# Tuning an antibody Fv against a Bacillus LexA DNA-binding domain

The target is a LexA repressor DNA-binding domain-containing protein from Bacillus.

Target sequence: MRKITERQFETLQVIENYINEKGFAPTYRELMNMLGLTSPSTVKGLLDALKRKEYVTWEAGSPRTLKVIK

Starting Fv, with heavy chain (HC) and light chain (LC) each numbered sequentially: VH: QVQLVQSGAEVKKPGSSVKVSCKASGGVSIRNIISWVRQAPGQGLEWMGWILLAIDKTNYAQKFQGRVIITADESSNTAYMELNSLKSEDTAVYYCAKHYIEFIGGSSSNPYSWLDIWGQGTMVTVSS VL: DIVLTQTPLSLPVSLGDQASISCRSSQSLLYSEGENALHWYLQKPGQSPKLLIYKGSNRASGVPDRFSGSGSGTDFTLKISRVEAEDLGVYFCSQTDKNLRSTFGAGTKLELK

Modelled complex:
């Protein structure tokens, strides 16, 4: 498993905290807002990097399926 | 549930080293940030350093720089703290603790952080 | 380094008393987002510290509402409205800075008269 950047770690923590507090995954919109981002493509880029590095996974086309790999 | 379980008590001679382990379980990944904090008998809490395995980064208190080495092993989900050149004043209970980190997005923010889960502590006694 | 000064260092009480513990920081802990980076831990006899209050006034999960945190900037207070036997122990205020380095107050021992 590869090392991540500080921004990717921030993203991972935001996802994990949301899931722990809510009991379900954030939507892309919710994640974008929590990260202070205005572009969905930026969020997608962060998530794609985390997926390549095996920190997260999701089911394409299915909302609220984002998971942190343990 | 979520736990940090530390290795057992140790008795050490001055000049030797100790390595304390901290195994995370219950859904906590050691890839998150783990601090080490010690407490001499009858004294307060003293932060020693942290490791953030996901970024491969450590941060040590100046007092312990050069004597402390904090590592982690992803495969065993375990963090370690090694303290070298032990002295009698290093007699203490050593705790590992997991950070909770709340990032505030949208700005160059200062994250809020606190130690939300603590290990049970490991007594290290340094005596001749 | 951020220095945290607790008063009193020892607080003898009777069960049912109100207790008040002060923590003063050498630097403001009010972050620009409007919350304070000051936390409280309780260490009961023979136990590890346990999170009690985070960000000045938020109770950790399972902490009774007789505990309340208040204050802002450099001056913070922890109050216990009616002390129970399970509340005895040492209370530490703490901060963790932007580099995630932590400092602690010296502790306040809450003990029976």
């Amino acid at each position: 498993m590869r090392k991540i950047t500080e921004r990717q770690f921030e993203t991972l923590q935001v996802i994990e905290n949301y899931i722990n507090e809510k009991g379900f995954a954030p939507t892309y919109r919710e994640l974008m807002n929590m990260l202070g981002l205005t572009s969905p493509s930026t969020v997608k880029g962060l998530l794609d990097a985390l997926k390549r590095k095996e920190y997260v996974t999701w089911e394409a086309g299915s909302p609220r399926t984002l998971k942190v790999i343990k | 549930q979520v736990q940090l379980v530390q290795s057992g008590a140790e008795v050490k001679k001055p000049g030797s080293s100790v390595k304390v382990s901290c195994k995370a379980s219950g859904g906590v990944s050691i890839r998150n940030i783990i601090s080490w904090v010690r407490q001499a008998p009858g004294q307060g809490l003293e932060w020693m350093g942290w490791i953030l395995l996901a970024i491969d980064k450590t941060n040590y208190a100046q007092k312990f720089q050069g004597r402390v080495i904090i590592t982690a092993d992803e495969s065993s989900n375990t963090a370690y703290m090694e303290l070298n050149s032990l002295k009698s004043e290093d007699t203490a209970v050593y705790y590992c603790a997991k950070h909770y980190i709340e990032f505030i997005g949208g700005s160059s923010s200062n994250p809020y952080s606190w130690l939300d889960i603590w290990g049970q502590g490991t007594m290290v006694t340094v005596s001749s | 380094d951020i220095v945290l000064t607790q008063t009193p260092l020892s607080l003898p009480v009777s069960l049912g008393d109100q207790a008040s513990i002060s923590c003063r920081s050498s630097q403001s802990l009010l972050y620009s987002e409007g919350e304070n980076a000051l936390h409280w831990y309780l260490q009961k006899p023979g136990q590890s510290p346990k999170l009690l209050i985070y960000k000045g006034s938020n109770r950790a999960s399972g902490v009774p509402d007789r505990f309340s945190g208040s204050g802002s900037g450099t001056d913070f207070t922890l109050k216990i409205s009616r002390v129970e036997a399970e509340d005895l122990g040492v209370y530490f205020c703490s901060q963790t800075d932007k580099n995630l380095r932590s400092t602690f107050g010296a502790g306040t021992k809450l003990e029976l008269k």

Nothing here has been measured: every structure and every effect on binding is a model's prediction.

## 1. HC A54F, D56Y, K57Y and F103K

Are HC A54F, D56Y, K57Y and F103K together favourable for binding? No, they are predicted to be highly unfavourable.

In the starting design, CDR-H2 lies against the target's N-terminal stretch. HC A54 makes a backbone-to-backbone hydrogen bond with target I4, HC D56 rests against target K3, and HC K57 forms a salt bridge with target E6. In CDR-H3, F103 covers target F9, E10 and Q13.

The variant has no reliable binding pose. Crowding CDR-H2 with rings while removing one from CDR-H3 may be too much, but we cannot single out a mutation. The starting design remains the current lead.

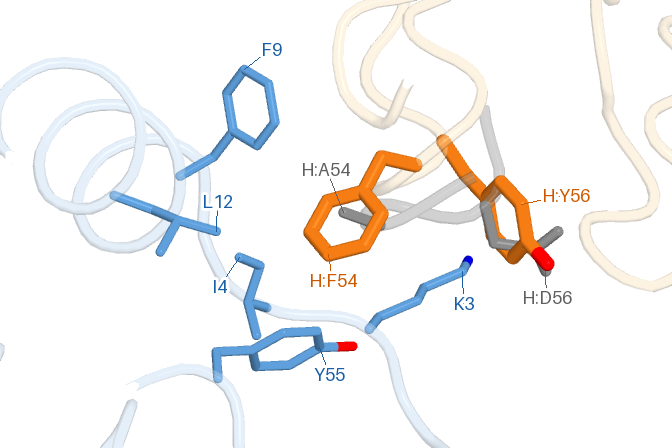
HC A54F and D56Y with target K3, I4, F9, L12 and Y55; old side chains are gray, new ones orange and target residues blue. The close-ups each come from a single predicted structure, whose polar contacts are dashed; the description keeps to bonds found in a majority of the models.

## 2. HC A54K

True or false: HC A54K would cost the binder some of its binding. True, the model predicts a loss.

Alanine sits against target I4 and Y55. Lysine keeps those contacts and the backbone bond, and also reaches target F9 and L12, while HC R31 loses touch with target Y55. Why would reaching further hurt? These neighbours are largely hydrophobic, so the likely cost is burying a charge with no acidic partner. Alanine stays.

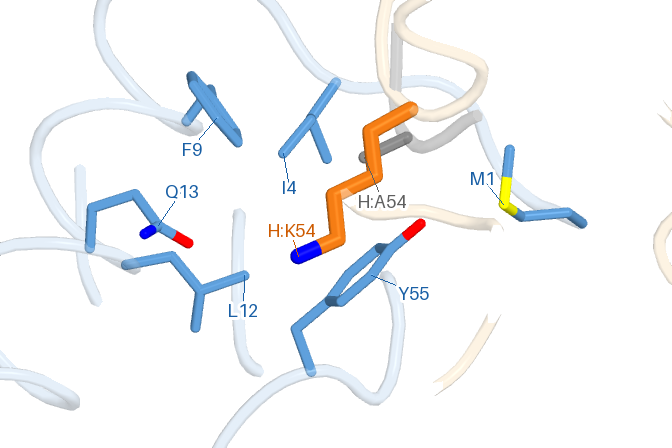
HC A54K with target I4, F9, L12 and Y55.

## 3. HC F103S

What does HC F103S do to binding? It weakens predicted binding sharply.

The phenyl ring lies across target F9, E10 and Q13, on the face of a helix. Serine gives up that patch and touches only target V14. A small polar side chain presumably cannot replace the surface that a broad ring buries, so the current lead keeps F103.

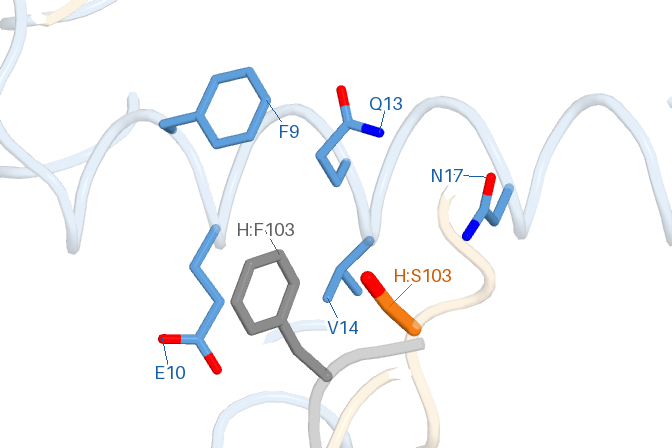
HC F103S with target F9, E10, Q13 and V14.

## 4. HC R31A, I55H, Y100L and F103K

Is binding gained or reduced with HC R31A, I55H, Y100L and F103K? Greatly reduced, by the prediction.

Each heavy-chain CDR is affected. HC R31 leans on target Y55 and hydrogen-bonds to the backbone of target I69, HC I55 meets target T5, E6 and F9, and HC Y100 lies against target N17. With these and the HC F103 ring replaced, the model finds no convincing pose. F103K is shared with the first variant, which makes it a suspect, but it is never tested alone. The set is dropped.

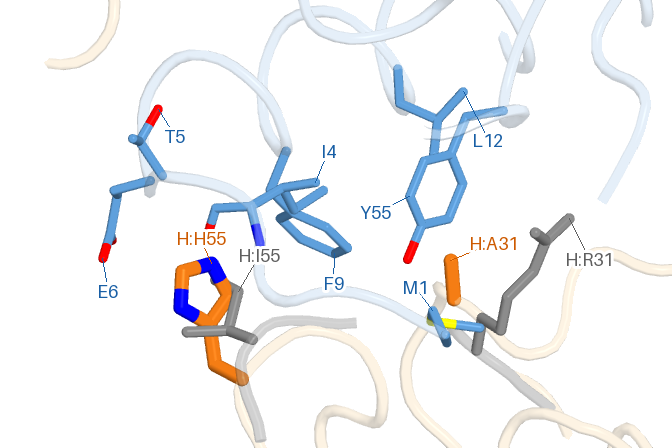
HC R31A and I55H with target T5, E6, F9 and Y55.

## 5. HC I55L

Would you call HC I55L a favourable change? Yes, it is predicted to be favourable.

Isoleucine at this CDR-H2 position touches target T5, E6 and F9. Leucine keeps E6 and F9 and reaches target I4 in place of T5. The two side chains are equal in size, but leucine branches further from the backbone, which probably suits the hydrophobic patch formed by target I4 and F9. This variant becomes the current lead.

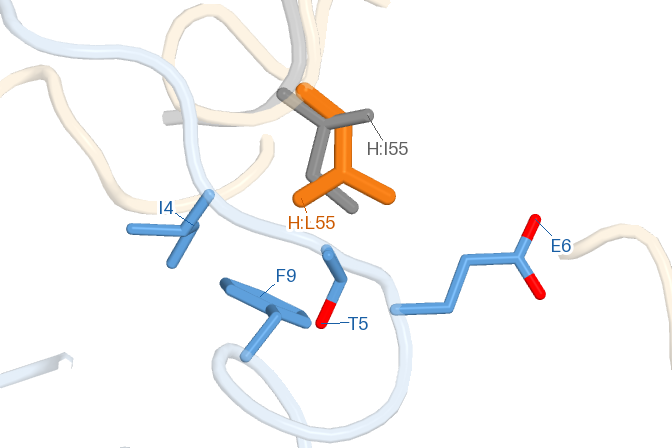
HC I55L with target I4, T5, E6 and F9.

## 6. HC K57R

True or false: HC K57R gives up some binding. False; predicted binding is retained at about the same level.

Lysine and arginine both form the salt bridge with target E6, though nearby HC L55 loses its contact with target I4. Either positive side chain seems to serve, and with no clear gain the current lead keeps lysine.

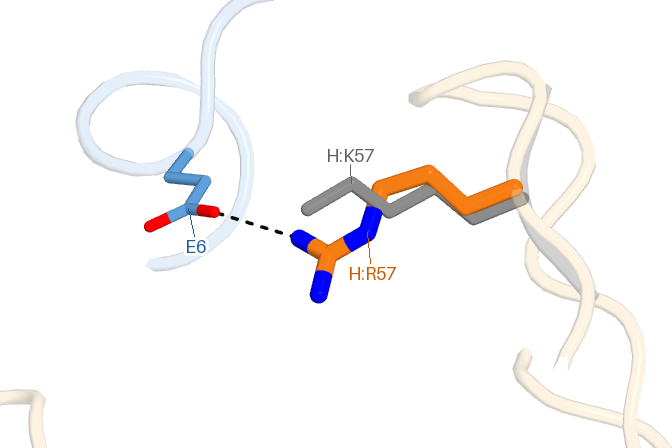
HC K57R with target E6.

## 7. HC N32R

How does HC N32R affect binding? Not notably; the computed binding holds steady.

This CDR-H1 asparagine only grazes target Q13 and E16. Arginine lies along target L12, forms a salt bridge with E16, and hydrogen-bonds to Q13 and the backbone of K70. HC E74 also pairs with target R2.

So why no gain? Look next door: HC R31 loses the contacts it has in the current lead with target M1, L12 and Q13. One arginine appears largely to take over from the other. The variant is not kept.

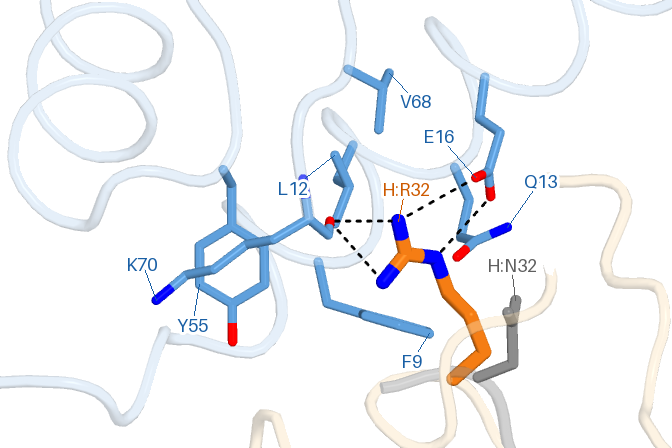
HC N32R with target L12, Q13, E16 and K70.

## 8. HC Y100R

Does binding rise or fall with HC Y100R? It is predicted to fall.

Tyrosine rests against target N17. Arginine does too, adding a hydrogen bond to it and a salt bridge with target E21. However, HC E102 now sits close to the like-charged target E21, and HC R31 lets go of target L12, Q13 and the K70 backbone, bonding to the I69 backbone instead. Repulsion and rearrangement may outweigh the new salt bridge. Tyrosine stays.

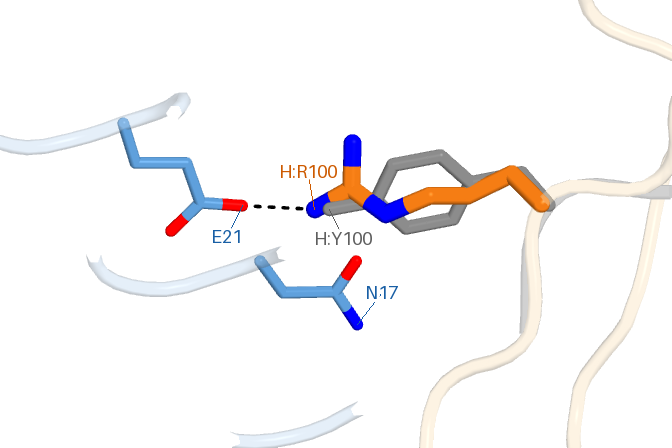
HC Y100R with target N17 and E21.

## 9. HC D56S

Could you say whether HC D56S is favourable? It is predicted to be neutral, neither helpful nor harmful.

Aspartate touches target K3 without forming a salt bridge, and serine hardly reaches it. Elsewhere, HC E74 pairs with target K70, and HC G106 makes a backbone hydrogen bond with target L35. Either the K3 contact is worth little or these gains offset it. The current lead is unchanged.

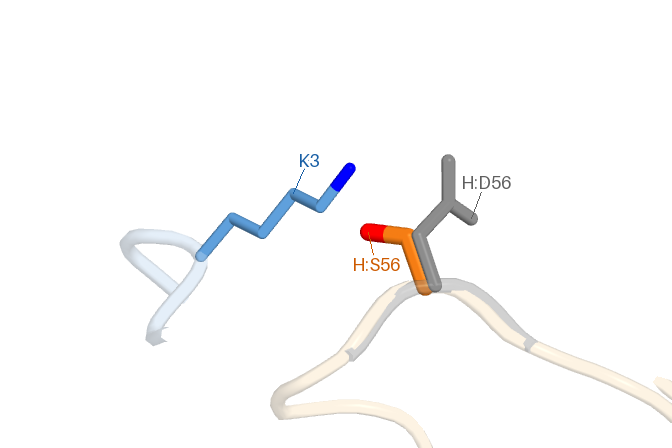
HC D56S with target K3.

## 10. HC N32R, I101V and F103Y with LC K98Q

True or false: combining HC N32R, I101V and F103Y with LC K98Q costs binding. False; the model predicts a gain.

HC R32 again engages target L12, Q13, E16 and K70, while HC R31 withdraws from M1, L12 and Q13 and ends up near the positive K70. HC V101 keeps the backbone hydrogen bond to target N17, and HC Y103 still covers target E10 and Q13. Both lose target F9, which HC I33 now touches. LC position 98 has no lasting target contact before or after.

N32R is neutral alone, so the gain may come from the other mutations or from the combination; the contacts do not settle it. All four enter the current lead.

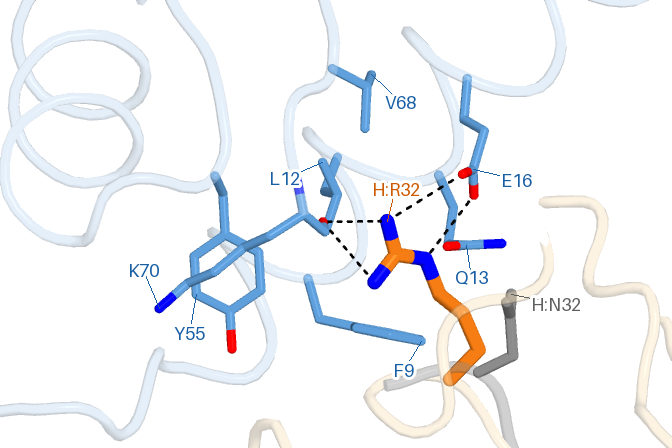
HC N32R with target F9, L12, Q13, E16 and K70.

## 11. HC R32K and L52V with LC E35K and L100D

What do HC R32K and L52V, with LC E35K and L100D, do to binding? They are predicted to weaken it severely.

HC K32 keeps the salt bridge with target E16 but loses L12 and the hydrogen bonds to Q13 and K70. Lysine has arginine's charge without its flat, branched tip, which can bond in several directions. HC V52 still touches target F9, as leucine does, and neither LC position makes steady contact with the target. R32K is thus a plausible cause, though not an isolated one. None of these is kept.

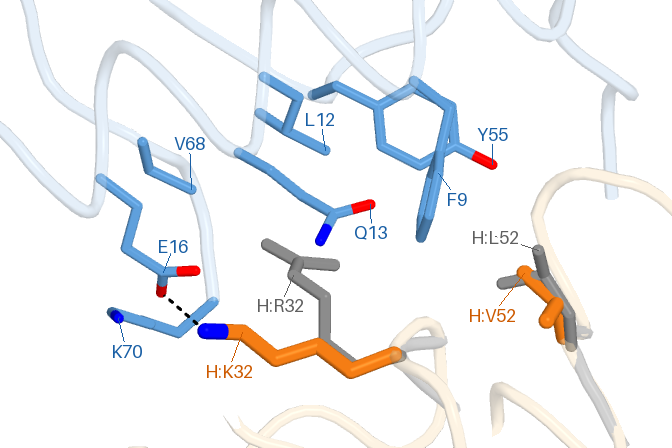
HC R32K and L52V with target F9, L12, Q13, E16 and K70.

## 12. HC R31T

Is binding gained or reduced with HC R31T? Gained, according to the model.

In the current lead, HC R31 touches target Y55 and K70, placing its positive charge beside the lysine's. Threonine keeps the Y55 contact and removes that pairing. With HC R32 now bonding to the target helix, the neighbouring arginine has probably become a liability. This variant becomes the current lead.

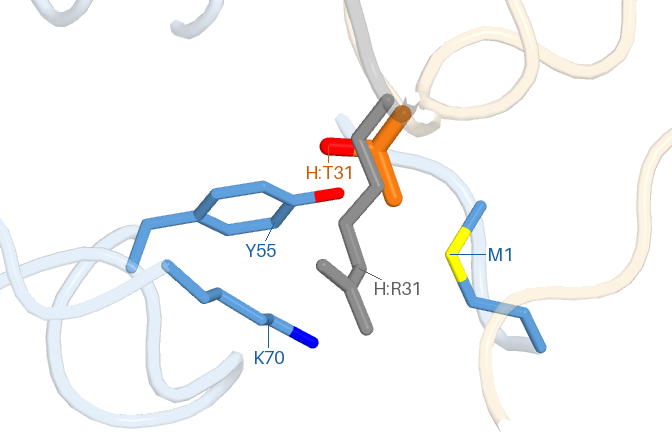
HC R31T with target M1, Y55 and K70.

## 13. HC Y103F

Is HC Y103F, a return to the starting residue, favourable? It is neutral in the prediction.

Both rings lie against target E10 and Q13, so the hydroxyl seems to add little. Set beside the large predicted loss with serine, this suggests that the ring is what counts. The current lead keeps tyrosine.

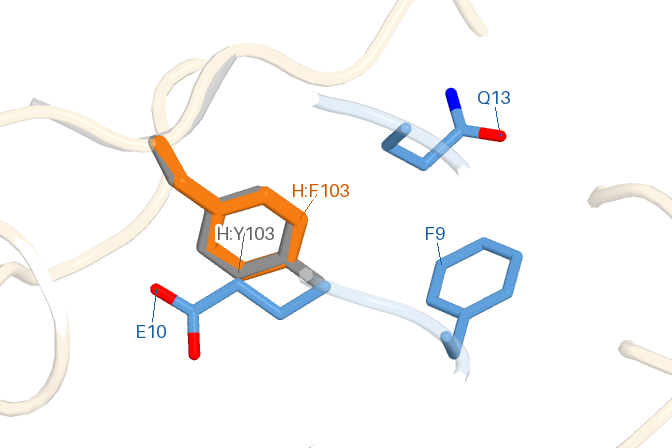
HC Y103F with target F9, E10 and Q13.

## 14. HC T31F, R32Y, L55D and Y103V

True or false: HC T31F, R32Y, L55D and Y103V would cost binding. True, and the predicted loss is large.

The variant has no dependable pose, so we can only reason from the old contacts. HC F31 adds bulk where threonine meets target Y55, and HC Y32 cannot form a salt bridge with target E16. HC D55 puts an acid where leucine meets target I4, F9 and the acidic E6, while HC V103 removes the ring from target E10 and Q13. Any of these could contribute, and the set is discarded.

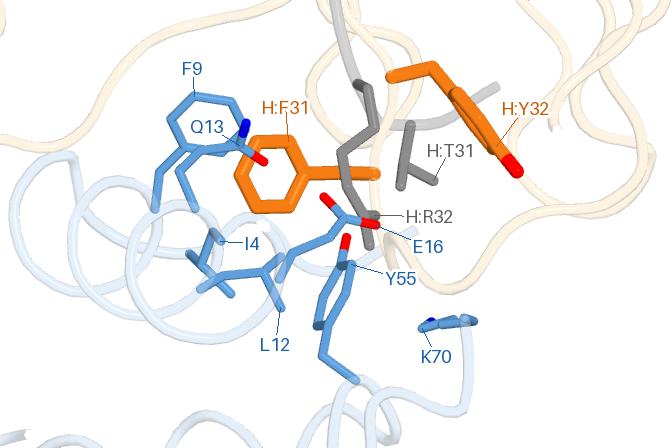
HC R32Y and T31F, with the variant laid onto the earlier design's pose, beside target L12, Q13, E16, Y55 and K70.

## 15. HC S29G, R32K, D56E and S107T

What happens to binding with HC S29G, R32K, D56E and S107T? It is predicted to become much weaker.

The pose shifts, and new bonds do appear. HC E56 forms a salt bridge with target K3. HC T107 hydrogen-bonds to target R7 and the M34 backbone, replacing serine's backbone bond to L35.

But HC G29 only brushes target K70, which serine rests against, and HC K32 holds none of arginine's contacts. Also gone are the HC A54 backbone bond to target I4, the HC E74 salt bridge with target K70, and the HC Y100 contact with target N17. The new bonds apparently cannot compensate. R32K again accompanies a large predicted loss, but again in company. The current lead stands.

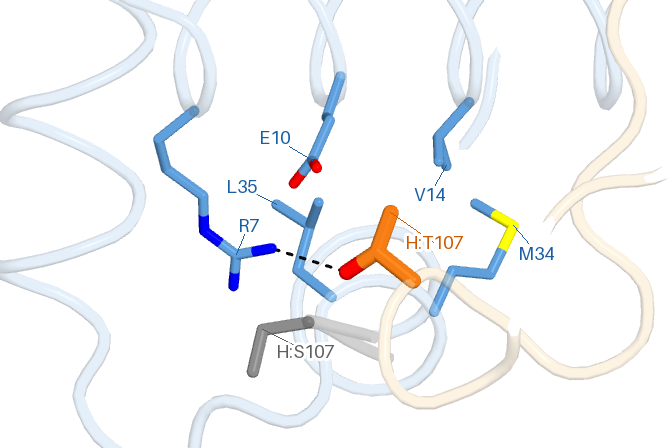
HC S107T with target R7, M34 and L35.

## What does this target want from a binder?

The best design is variant 12, carrying HC R31T, N32R, I55L, I101V and F103Y with LC K98Q. It is predicted to bind far better than the starting design, through a confidently modelled interface.

Final sequence: VH: QVQLVQSGAEVKKPGSSVKVSCKASGGVSITRIISWVRQAPGQGLEWMGWILLALDKTNYAQKFQGRVIITADESSNTAYMELNSLKSEDTAVYYCAKHYVEYIGGSSSNPYSWLDIWGQGTMVTVSS VL: DIVLTQTPLSLPVSLGDQASISCRSSQSLLYSEGENALHWYLQKPGQSPKLLIYKGSNRASGVPDRFSGSGSGTDFTLKISRVEAEDLGVYFCSQTDQNLRSTFGAGTKLELK

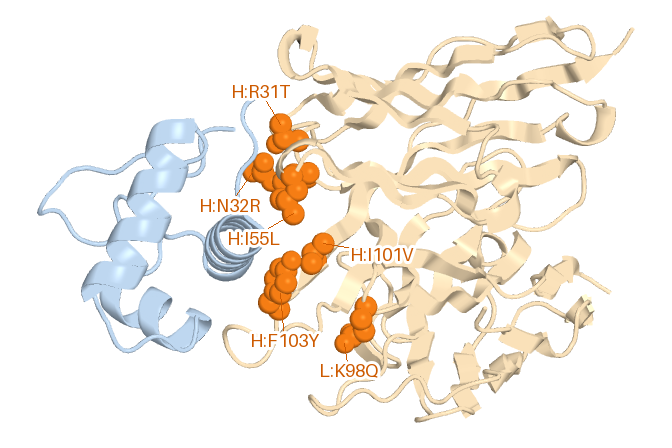
The final complex, with the target pale blue, the binder pale orange and side chains that differ from the start as orange spheres.

The heavy chain carries the interface. The predictions favour hydrophobic cover for target F9, supplied by HC I33, L52 and L55, with leucine preferred to isoleucine at 55. They favour alanine over lysine at HC 54, where the backbone bonds to target I4, and accept either lysine or arginine at HC 57, opposite target E6. HC 56 tolerates serine.

Along the target helix, they favour a phenylalanine or tyrosine ring at HC 103 over target E10 and Q13, and tyrosine at HC 100 beside target N17. Arginine at HC 32 links target L12, Q13, E16 and K70, and does best with threonine next to it at HC 31, although it brings no predicted gain alone.

They argue against burying a charge among target I4, F9 and L12, shrinking the ring at HC 103, and placing like charges near target K70 or E21. Swapping HC R32 for lysine also looks risky. An extra salt bridge is unlikely to help if existing contacts are disturbed to make it.